# Side-chain changes in a nanobody designed against a TlpA family reductase

The target was a TlpA family protein disulfide reductase from Acidobacteriota: MGNSLRERVVAVGDKAPKFTVRTDRGREVSTTDFGGKVLVVNFWATWCPPCIEEMPSLQAMAQQLGPKGVVVLGVSVDKNDVSYKRFLQQARVSFETSRDPEANISADYGTFKYPETYIIDREGKVRQKIIGPQDWTAPEVIRSIESLL

The starting nanobody, numbered sequentially rather than by an antibody scheme, was: QVQLVESGGGLVQAGGSLRLACIASGRTSDINAMAWFRQAPGKEREFVAAIFLWVDFTYYGESVKGRFTISRDNAKNTVYLQMNRLKPEDTAVYFCAAKTKGRLGITKSSRYDFWGQGTQVTVSS

Computed backbone of the complex, before any changes:
Amino acid sequence: MGNSLRERVVAVGDKAPKFTVRTDRGREVSTTDFGGKVLVVNFWATWCPPCIEEMPSLQAMAQQLGPKGVVVLGVSVDKNDVSYKRFLQQARVSFETSRDPEANISADYGTFKYPETYIIDREGKVRQKIIGPQDWTAPEVIRSIESLL
Amino acid sequence: QVQLVESGGGLVQAGGSLRLACIASGRTSDINAMAWFRQAPGKEREFVAAIFLWVDFTYYGESVKGRFTISRDNAKNTVYLQMNRLKPEDTAVYFCAAKTKGRLGITKSSRYDFWGQGTQVTVSS
Repeated sequence: MGNSLRERVVAVGDKAPKFTVRTDRGREVSTTDFGGKVLVVNFWATWCPPCIEEMPSLQAMAQQLGPKGVVVLGVSVDKNDVSYKRFLQQARVSFETSRDPEANISADYGTFKYPETYIIDREGKVRQKIIGPQDWTAPEVIRSIESLL
Repeated sequence: QVQLVESGGGLVQAGGSLRLACIASGRTSDINAMAWFRQAPGKEREFVAAIFLWVDFTYYGESVKGRFTISRDNAKNTVYLQMNRLKPEDTAVYFCAAKTKGRLGITKSSRYDFWGQGTQVTVSS
């Protein structure tokens, strides 16, 4: 049964659902390509004001913690590819992001409100789930992510 | 630090239009969004519209969506509110506000660090 647990949402302590995406840079990547690194999976859309609001701090955190082994991957549910790509260029988005226009990955994670972000440790377990926008550069947020390295 | 000055308010008949302007000056480099709020006598301050300056993305309150348009002129550090098809219910003092990126809550007035003095808009029936 492909979606037998569709009413179940991913919780802290669960093994992160696996997926494969083609990123905005044209690469096909999967969650297993980030083995040995901490993953921050951010579900978003260009029509989501709180997603837009947090994006500058998300980019700053990605830049600050990237050298330490933190990878940020955006997963967008935008259906319109042209407006999505225009937004990425205008906003100068610097972390990897990819569209999931059918919301298949969102469904596997049980994500129905945006933004939602999952912090996945090096063993593939969800250590944090953040619902709603976040100041990703707040010291306690940085320390919590760093504690998983 | 940051000063905001509104203009363009006035008296207009229902169905008419007004264009408000908000000029920002001072240390504007840390400002990532600007917004319009309004307050009618005896009521709470209400979110009207916002623009994320770093990407020119706009967002509107439901009561004004489709009638009002927020925009900006980067060269002049100016944000505009074009108000069309005005109704008596739009009568209020309109405030320009600005926030830094660490203050989350685009529609929440408590998250805005800098405020103008307000400009009166009166819509007569």

All structures and binding outcomes reported here were computed, not measured.

## G105→S

Given G105→S, the binder was predicted to bind no differently, and the starting design remained the incumbent, the best design so far. This CDR3 position hydrogen-bonded to target E53 through its backbone both before and after the mutation. Such a bond needs no particular side chain, which probably explains the tolerance.

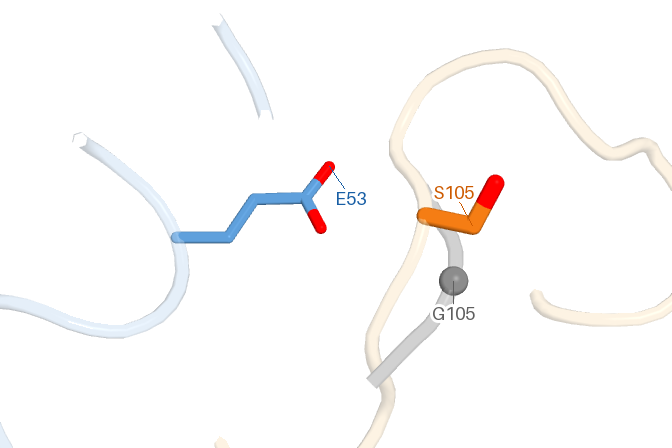
G105→S is shown beside target E53, with the old side chain in gray, the new one in orange and target residues in blue. These views use one predicted model apiece and draw its polar contacts as dashes; the description keeps to bonds found in a majority of the models.

## G102→F

The predicted affinity conferred by G102→F exceeded that of the incumbent, and the mutation was kept. The CDR3 glycine had only grazed target D135, whereas phenylalanine lay against target P56, S57 and T137. The ring presumably helped by covering surface that glycine could not reach.

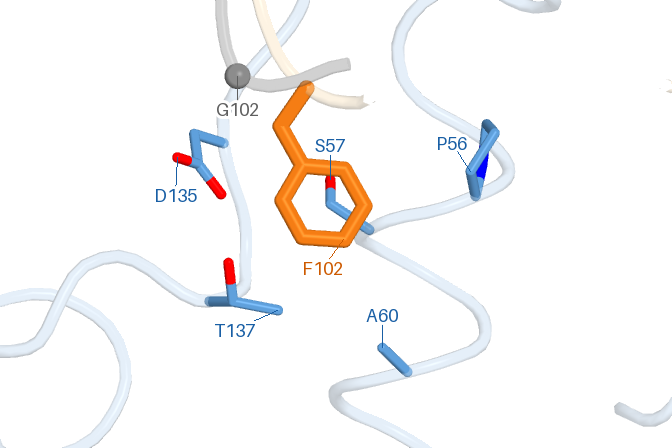
G102→F is shown with target P56, S57, D135 and T137.

## Y59→R/G105→I

When Y59→R/G105→I was assessed, it underperformed the incumbent in the prediction and was discarded. Arginine at CDR2 position 59 still touched target P49, and isoleucine retained the backbone bond to target E53, so the contacts did not explain the decline. An aromatic ring may suit proline better, or branched isoleucine may have strained the loop.

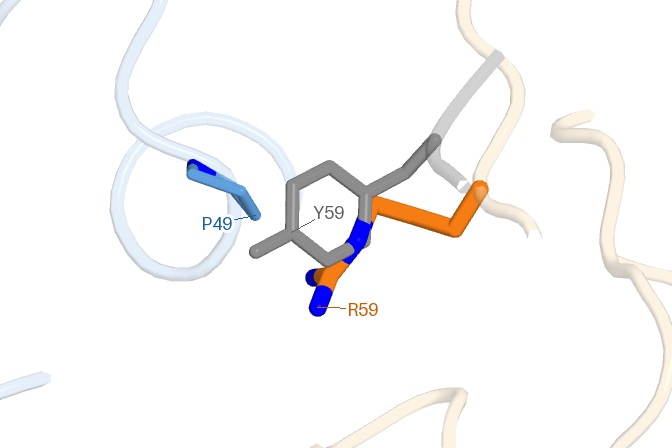
Y59→R is shown beside target P49.

## Y59→G/I106→V

Versus the incumbent, Y59→G/I106→V was predicted to be the weaker binder and was not retained. Glycine gave up the tyrosine's contact with target P49. In CDR3, valine preserved the backbone bond to target E53 but no longer packed against it. Either loss of nonpolar surface could have contributed.

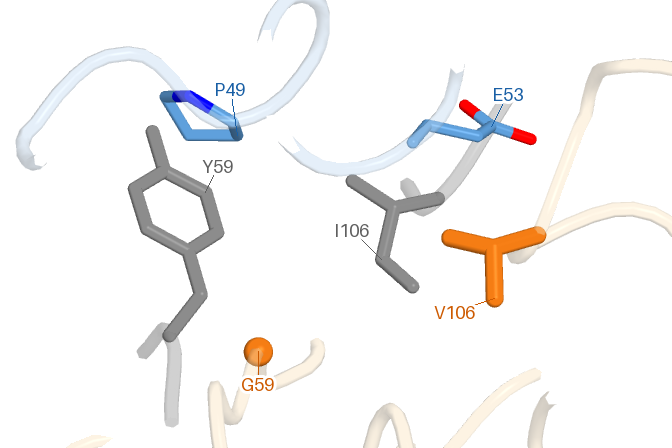
Y59→G and I106→V are shown with target P49 and E53.

## V55→I/L104→S

With V55→I/L104→S, the binder was expected to bind far worse, and the incumbent stood. Binder V55, in CDR2, had rested on the target helix bearing F87, Q90 and A91, while L104, in CDR3, had covered target E53, P133 and Q134. The variant could not be placed reliably, leaving crowding by isoleucine and lost packing with serine as conjectures.

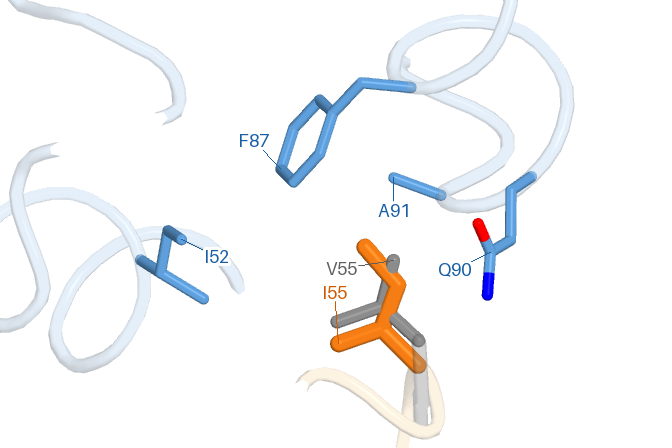
V55→I is shown with target I52, F87, Q90 and A91.

## F57→Y/K99→V

The computed affinity of F57→Y/K99→V trailed the incumbent's, and both mutations were dropped. At CDR2 position 57, tyrosine stayed against target I52 and exchanged contact with target P49 for a hydrogen bond to the target T46 backbone. Uncharged valine abolished the salt bridge between binder K99, in CDR3, and target E53, plausibly the greater cost.

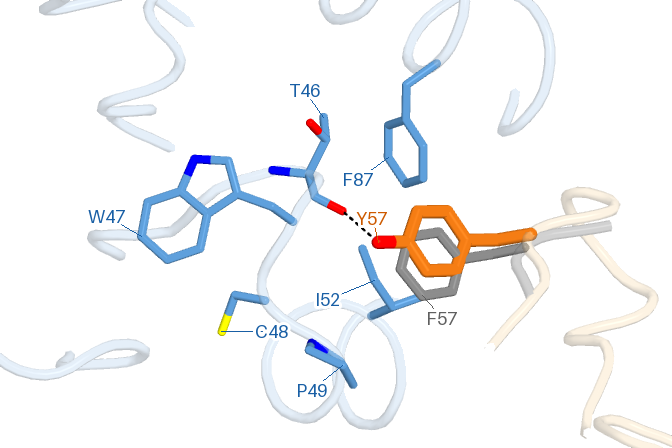
F57→Y is shown with target T46, P49, I52 and F87.

## W54→F

On assessment, W54→F was predicted to perform like the incumbent, which stayed in place. Phenylalanine at this CDR2 position met the same target residues as tryptophan: I52, M55, P56 and A91. The smaller aromatic ring apparently sufficed for this hydrophobic patch.

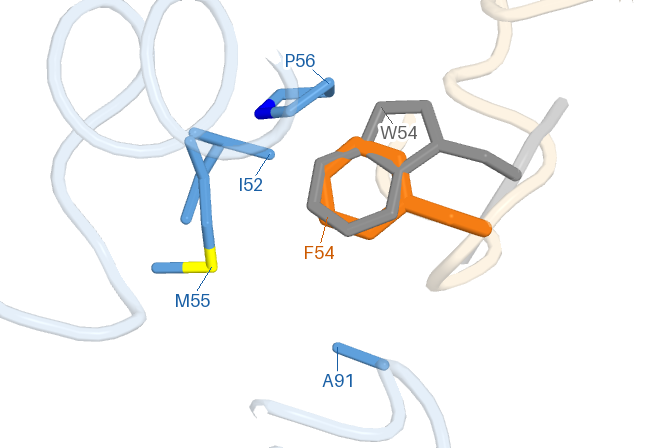
W54→F is shown with target I52, M55, P56 and A91.

## T58→A/L104→F

Compared with the incumbent, T58→A/L104→F was the stronger binder by prediction and replaced it. Neither residue at CDR2 position 58 made steady target contact. Binder F104 kept leucine's contacts with target E53, P133 and Q134 and added E54, suggesting that a broad ring better spanned the target's helix and adjacent loop. An indirect contribution from alanine remained possible, since binder F57 shifted from target I52 toward T46 and F87. Binder F102 also left target P56 and S57.

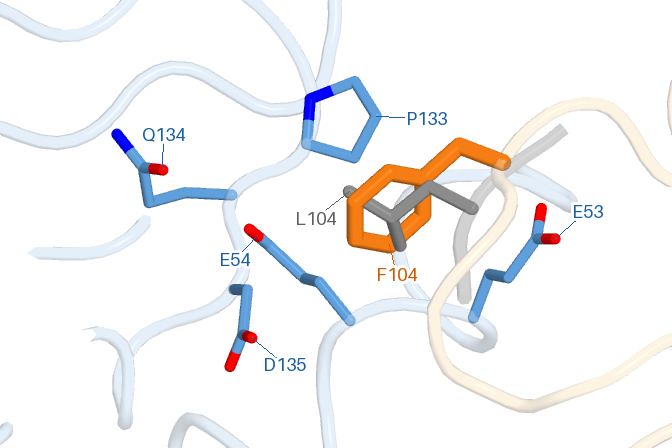
L104→F is shown with target E53, E54, P133 and Q134.

## V55→A/F104→L

Given V55→A/F104→L, the binder was predicted to bind worse, so neither mutation was kept. Alanine retained target F87 but lost Q90 and A91, and binder F57 withdrew from target T46 and F87. Leucine touched the same residues as phenylalanine had, so the clearer direct loss was at position 55, although the effects were not separated.

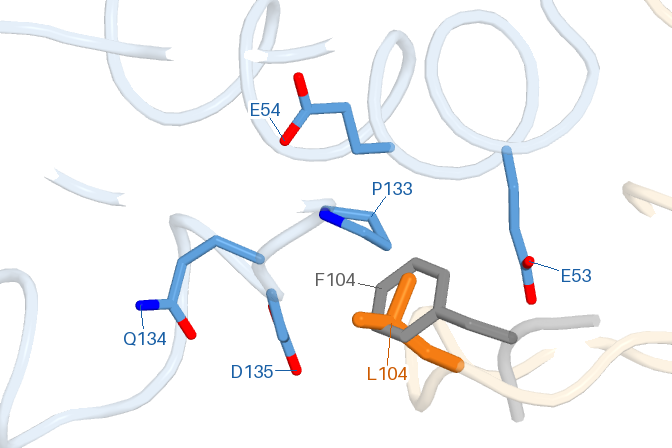
F104→L is shown with target E53, E54, P133 and Q134.

## V55→S

The affinity predicted for V55→S fell below the incumbent's, and valine was retained. Serine still touched target A91 but gave up packing on F87 and Q90. New backbone hydrogen bonds from binder S55 and D56 to target Q90 did not compensate. This isolated mutation suggested that valine's nonpolar bulk mattered against the helix.

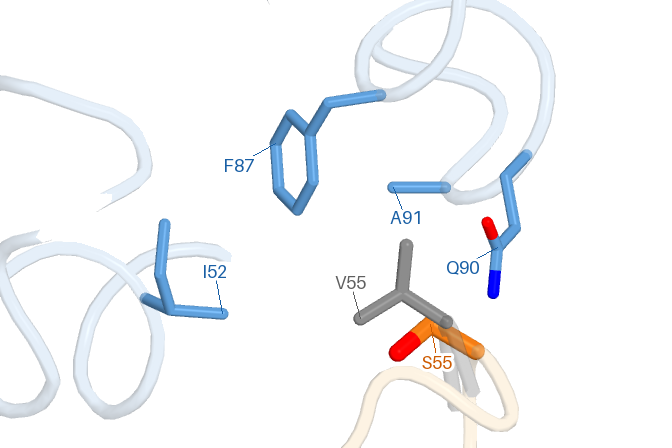
V55→S is shown with target F87, Q90 and A91.

## F52→Y/Y59→E

When evaluated, F52→Y/Y59→E greatly underperformed the incumbent in the prediction and was rejected. Tyrosine at CDR2 position 52 gained hydrogen bonds to target E53 and the P49 backbone but stopped packing on that proline. Glutamate touched only target P49, forfeiting the W47 contact and T46 backbone bond that binder Y59 had by then acquired. Burying polar groups against this largely nonpolar surface may have cost more than the new bonds returned.

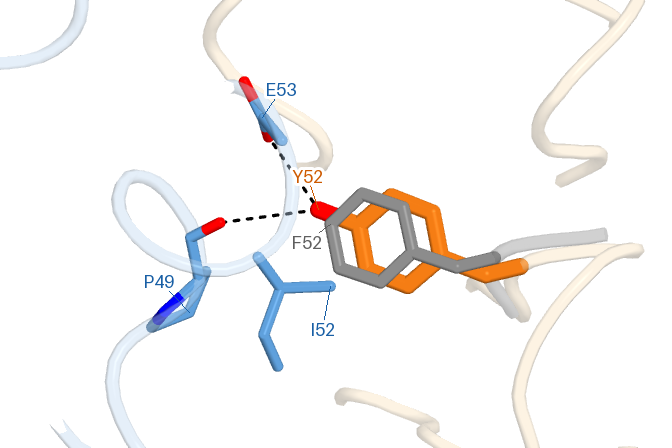
F52→Y is shown with target P49, I52 and E53.

## Y59→L/K99→R/F104→Y

Versus the incumbent, Y59→L/K99→R/F104→Y was predicted to be much the weaker binder and was set aside. Arginine preserved the salt bridge to target E53. Leucine, however, lost target T46 and W47, and tyrosine at position 104 lost target E54 and Q134. Conserving charge and broad chemical character thus seemed insufficient when the fit changed.

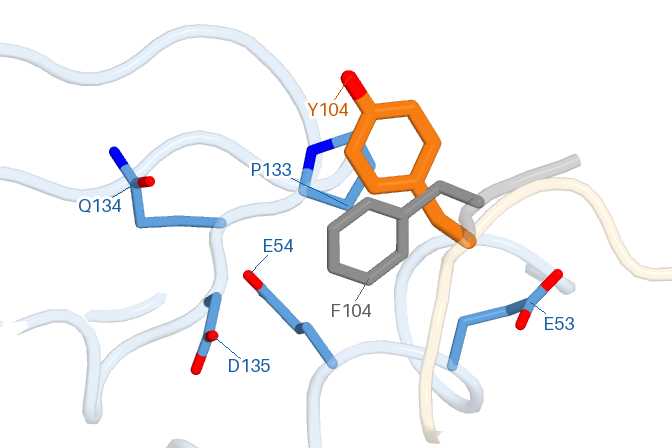
F104→Y is shown with target E53, E54, P133 and Q134.

## W54→M/F57→Y/F104→E

With W54→M/F57→Y/F104→E, the binder was expected to bind far worse, and the incumbent was unchanged. No trustworthy binding arrangement emerged. Methionine removed the ring from the patch around target M55, tyrosine added a hydroxyl to the ring that had met target T46, R86 and F87, and glutamate introduced negative charge where binder F104 had faced target E53 and E54. Repulsion was a plausible but unisolated cause.

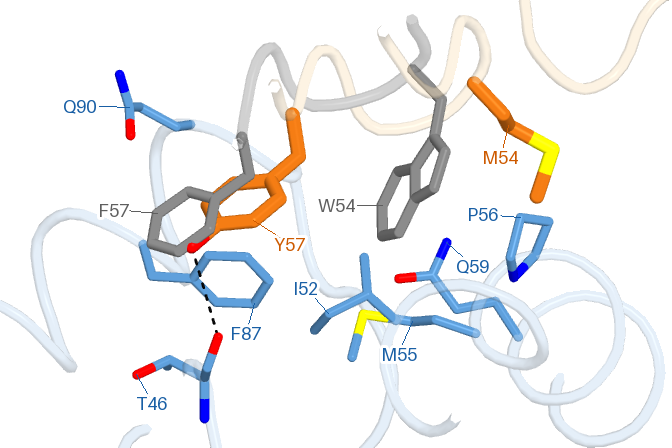
W54→M and F57→Y are shown with target T46, I52, M55, P56 and F87.

## F52→I/Y59→F

The computed affinity of F52→I/Y59→F surpassed the incumbent's, and both mutations were carried forward. The binder's new isoleucine touched only target I52, relinquishing P49 and E53. Binder F59 lost the hydrogen bond to target T46 but extended its packing from W47 and P49 to C48 and I52, while binder W54 gained a hydrogen bond to the target I52 backbone. The smaller residue at position 52 may have let its neighbors settle closer.

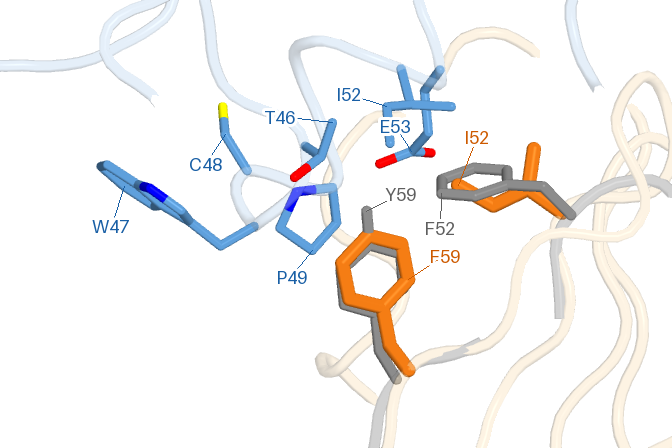
F52→I and Y59→F are shown with target W47, C48, P49, I52 and E53.

## I52→V/F59→S/K99→G

Once assessed, I52→V/F59→S/K99→G fell far short of the incumbent in predicted binding and was discarded. Valine only brushed target I52 and E53, serine abandoned the surface around target W47 and P49, and glycine removed the salt bridge. Binder R111 paired with target E53 instead, but apparently could not offset so much lost contact.

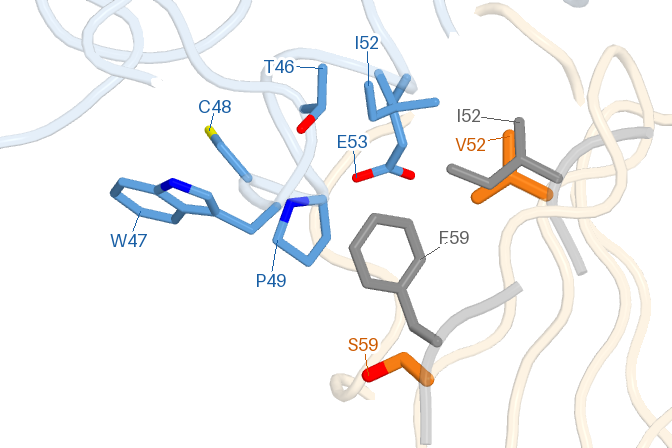
I52→V and F59→S are shown with target W47, C48, P49, I52 and E53.

## F102→N/F104→L/I106→Y

Against the incumbent, F102→N/F104→L/I106→Y was predicted to be a far weaker binder and was not adopted. It removed the CDR3 rings lying on target D135 and around target P133, and put a bulky tyrosine where isoleucine had met target P49 and E53. Lost packing or crowding may have been responsible, but the modelled placement was too uncertain to tell.

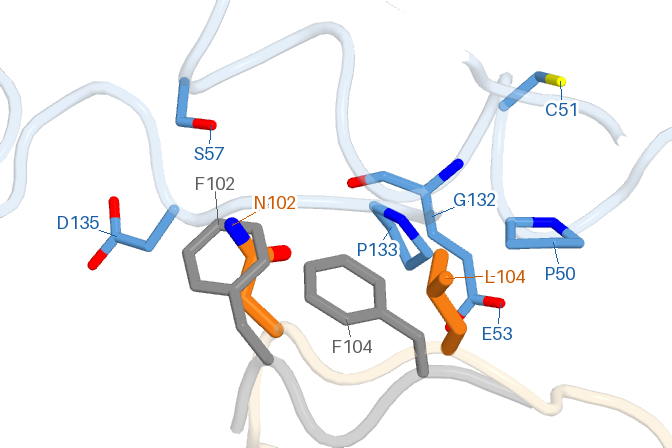
F102→N and F104→L are shown near target E53, S57, P133 and D135, with the variant superimposed on the incumbent's pose.

## I106→V

Given I106→V alone, the binder was predicted to bind about as well, and the incumbent remained. Valine maintained packing on target P49 and E53 and made a backbone bond to E53. This tolerance pointed to Y59→G as the likelier liability in Y59→G/I106→V, although the surrounding design had since changed.

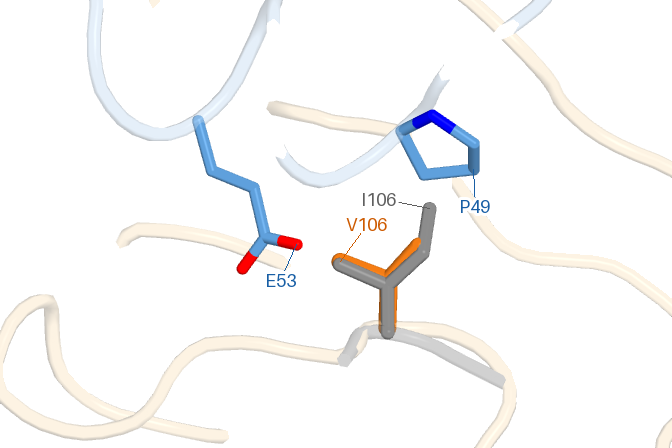
I106→V is shown with target P49 and E53.

## F57→W/F59→Y/T100→I

The predicted affinity conferred by F57→W/F59→Y/T100→I exceeded that of the incumbent, which it replaced. Tryptophan left target I52 but kept T46 and F87, reached R86 and Q90, and hydrogen-bonded to the T46 backbone. Tyrosine regained its own bond to that backbone while giving up target C48 and I52. CDR3 position 100 made no steady contact in either form, and binder N32, in CDR1, gained a hydrogen bond to target E53. The large indole plausibly helped by bridging the target's loop and helix, although no mutation was isolated.

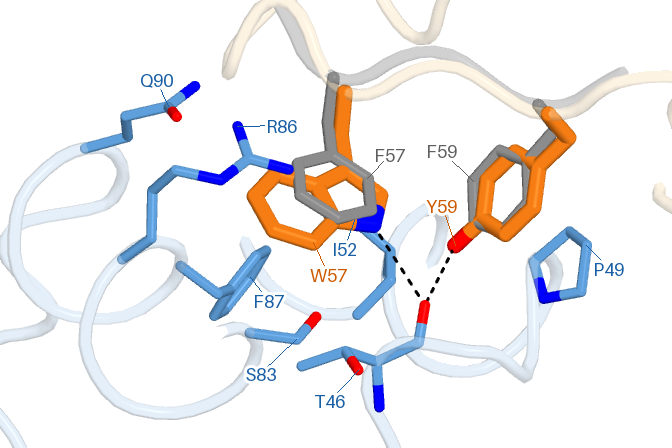
F57→W and F59→Y are shown with target T46, P49, R86, F87 and Q90.

## The resulting design

The best design carried F52→I/F57→W/T58→A/T100→I/G102→F/L104→F, with position 59 restored to tyrosine. It was predicted to bind far better than the starting nanobody, and its interface was modelled with confidence.

Its sequence was: QVQLVESGGGLVQAGGSLRLACIASGRTSDINAMAWFRQAPGKEREFVAAIILWVDWAYYGESVKGRFTISRDNAKNTVYLQMNRLKPEDTAVYFCAAKIKFRFGITKSSRYDFWGQGTQVTVSS

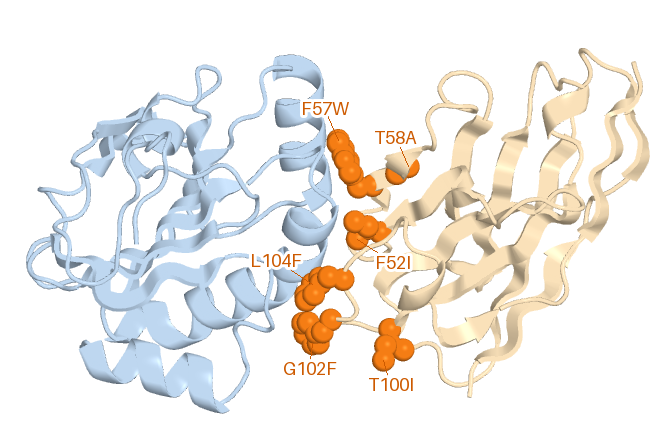
The whole final complex is shown with the target in pale blue, the binder in pale orange and side chains differing from the start as orange spheres.

## What the target asked of a binder

In CDR2, the predictions favored close, largely nonpolar packing. The preferred binder residues were isoleucine at 52 against target P49 and I52, tryptophan or phenylalanine at 54 on the patch around target M55, and valine at 55 against target F87, Q90 and A91. Tryptophan at 57 spanned target T46 and the F87 helix, while tyrosine or phenylalanine at 59 covered target W47 and P49.

In CDR3, they favored lysine at 99 to pair with target E53, phenylalanine at 102 near target S57 and D135, and phenylalanine at 104 between target E54 and P133. Position 105 accepted glycine or serine, and position 106 isoleucine or valine.

The predictions argued against a small polar residue at binder position 55. Less directly, because the mutations came in combination, they disfavored losing the ring at 59, removing the positive charge at 99, and placing polar or acidic side chains at 104. Added hydrogen bonds did not rescue variants that had surrendered packing.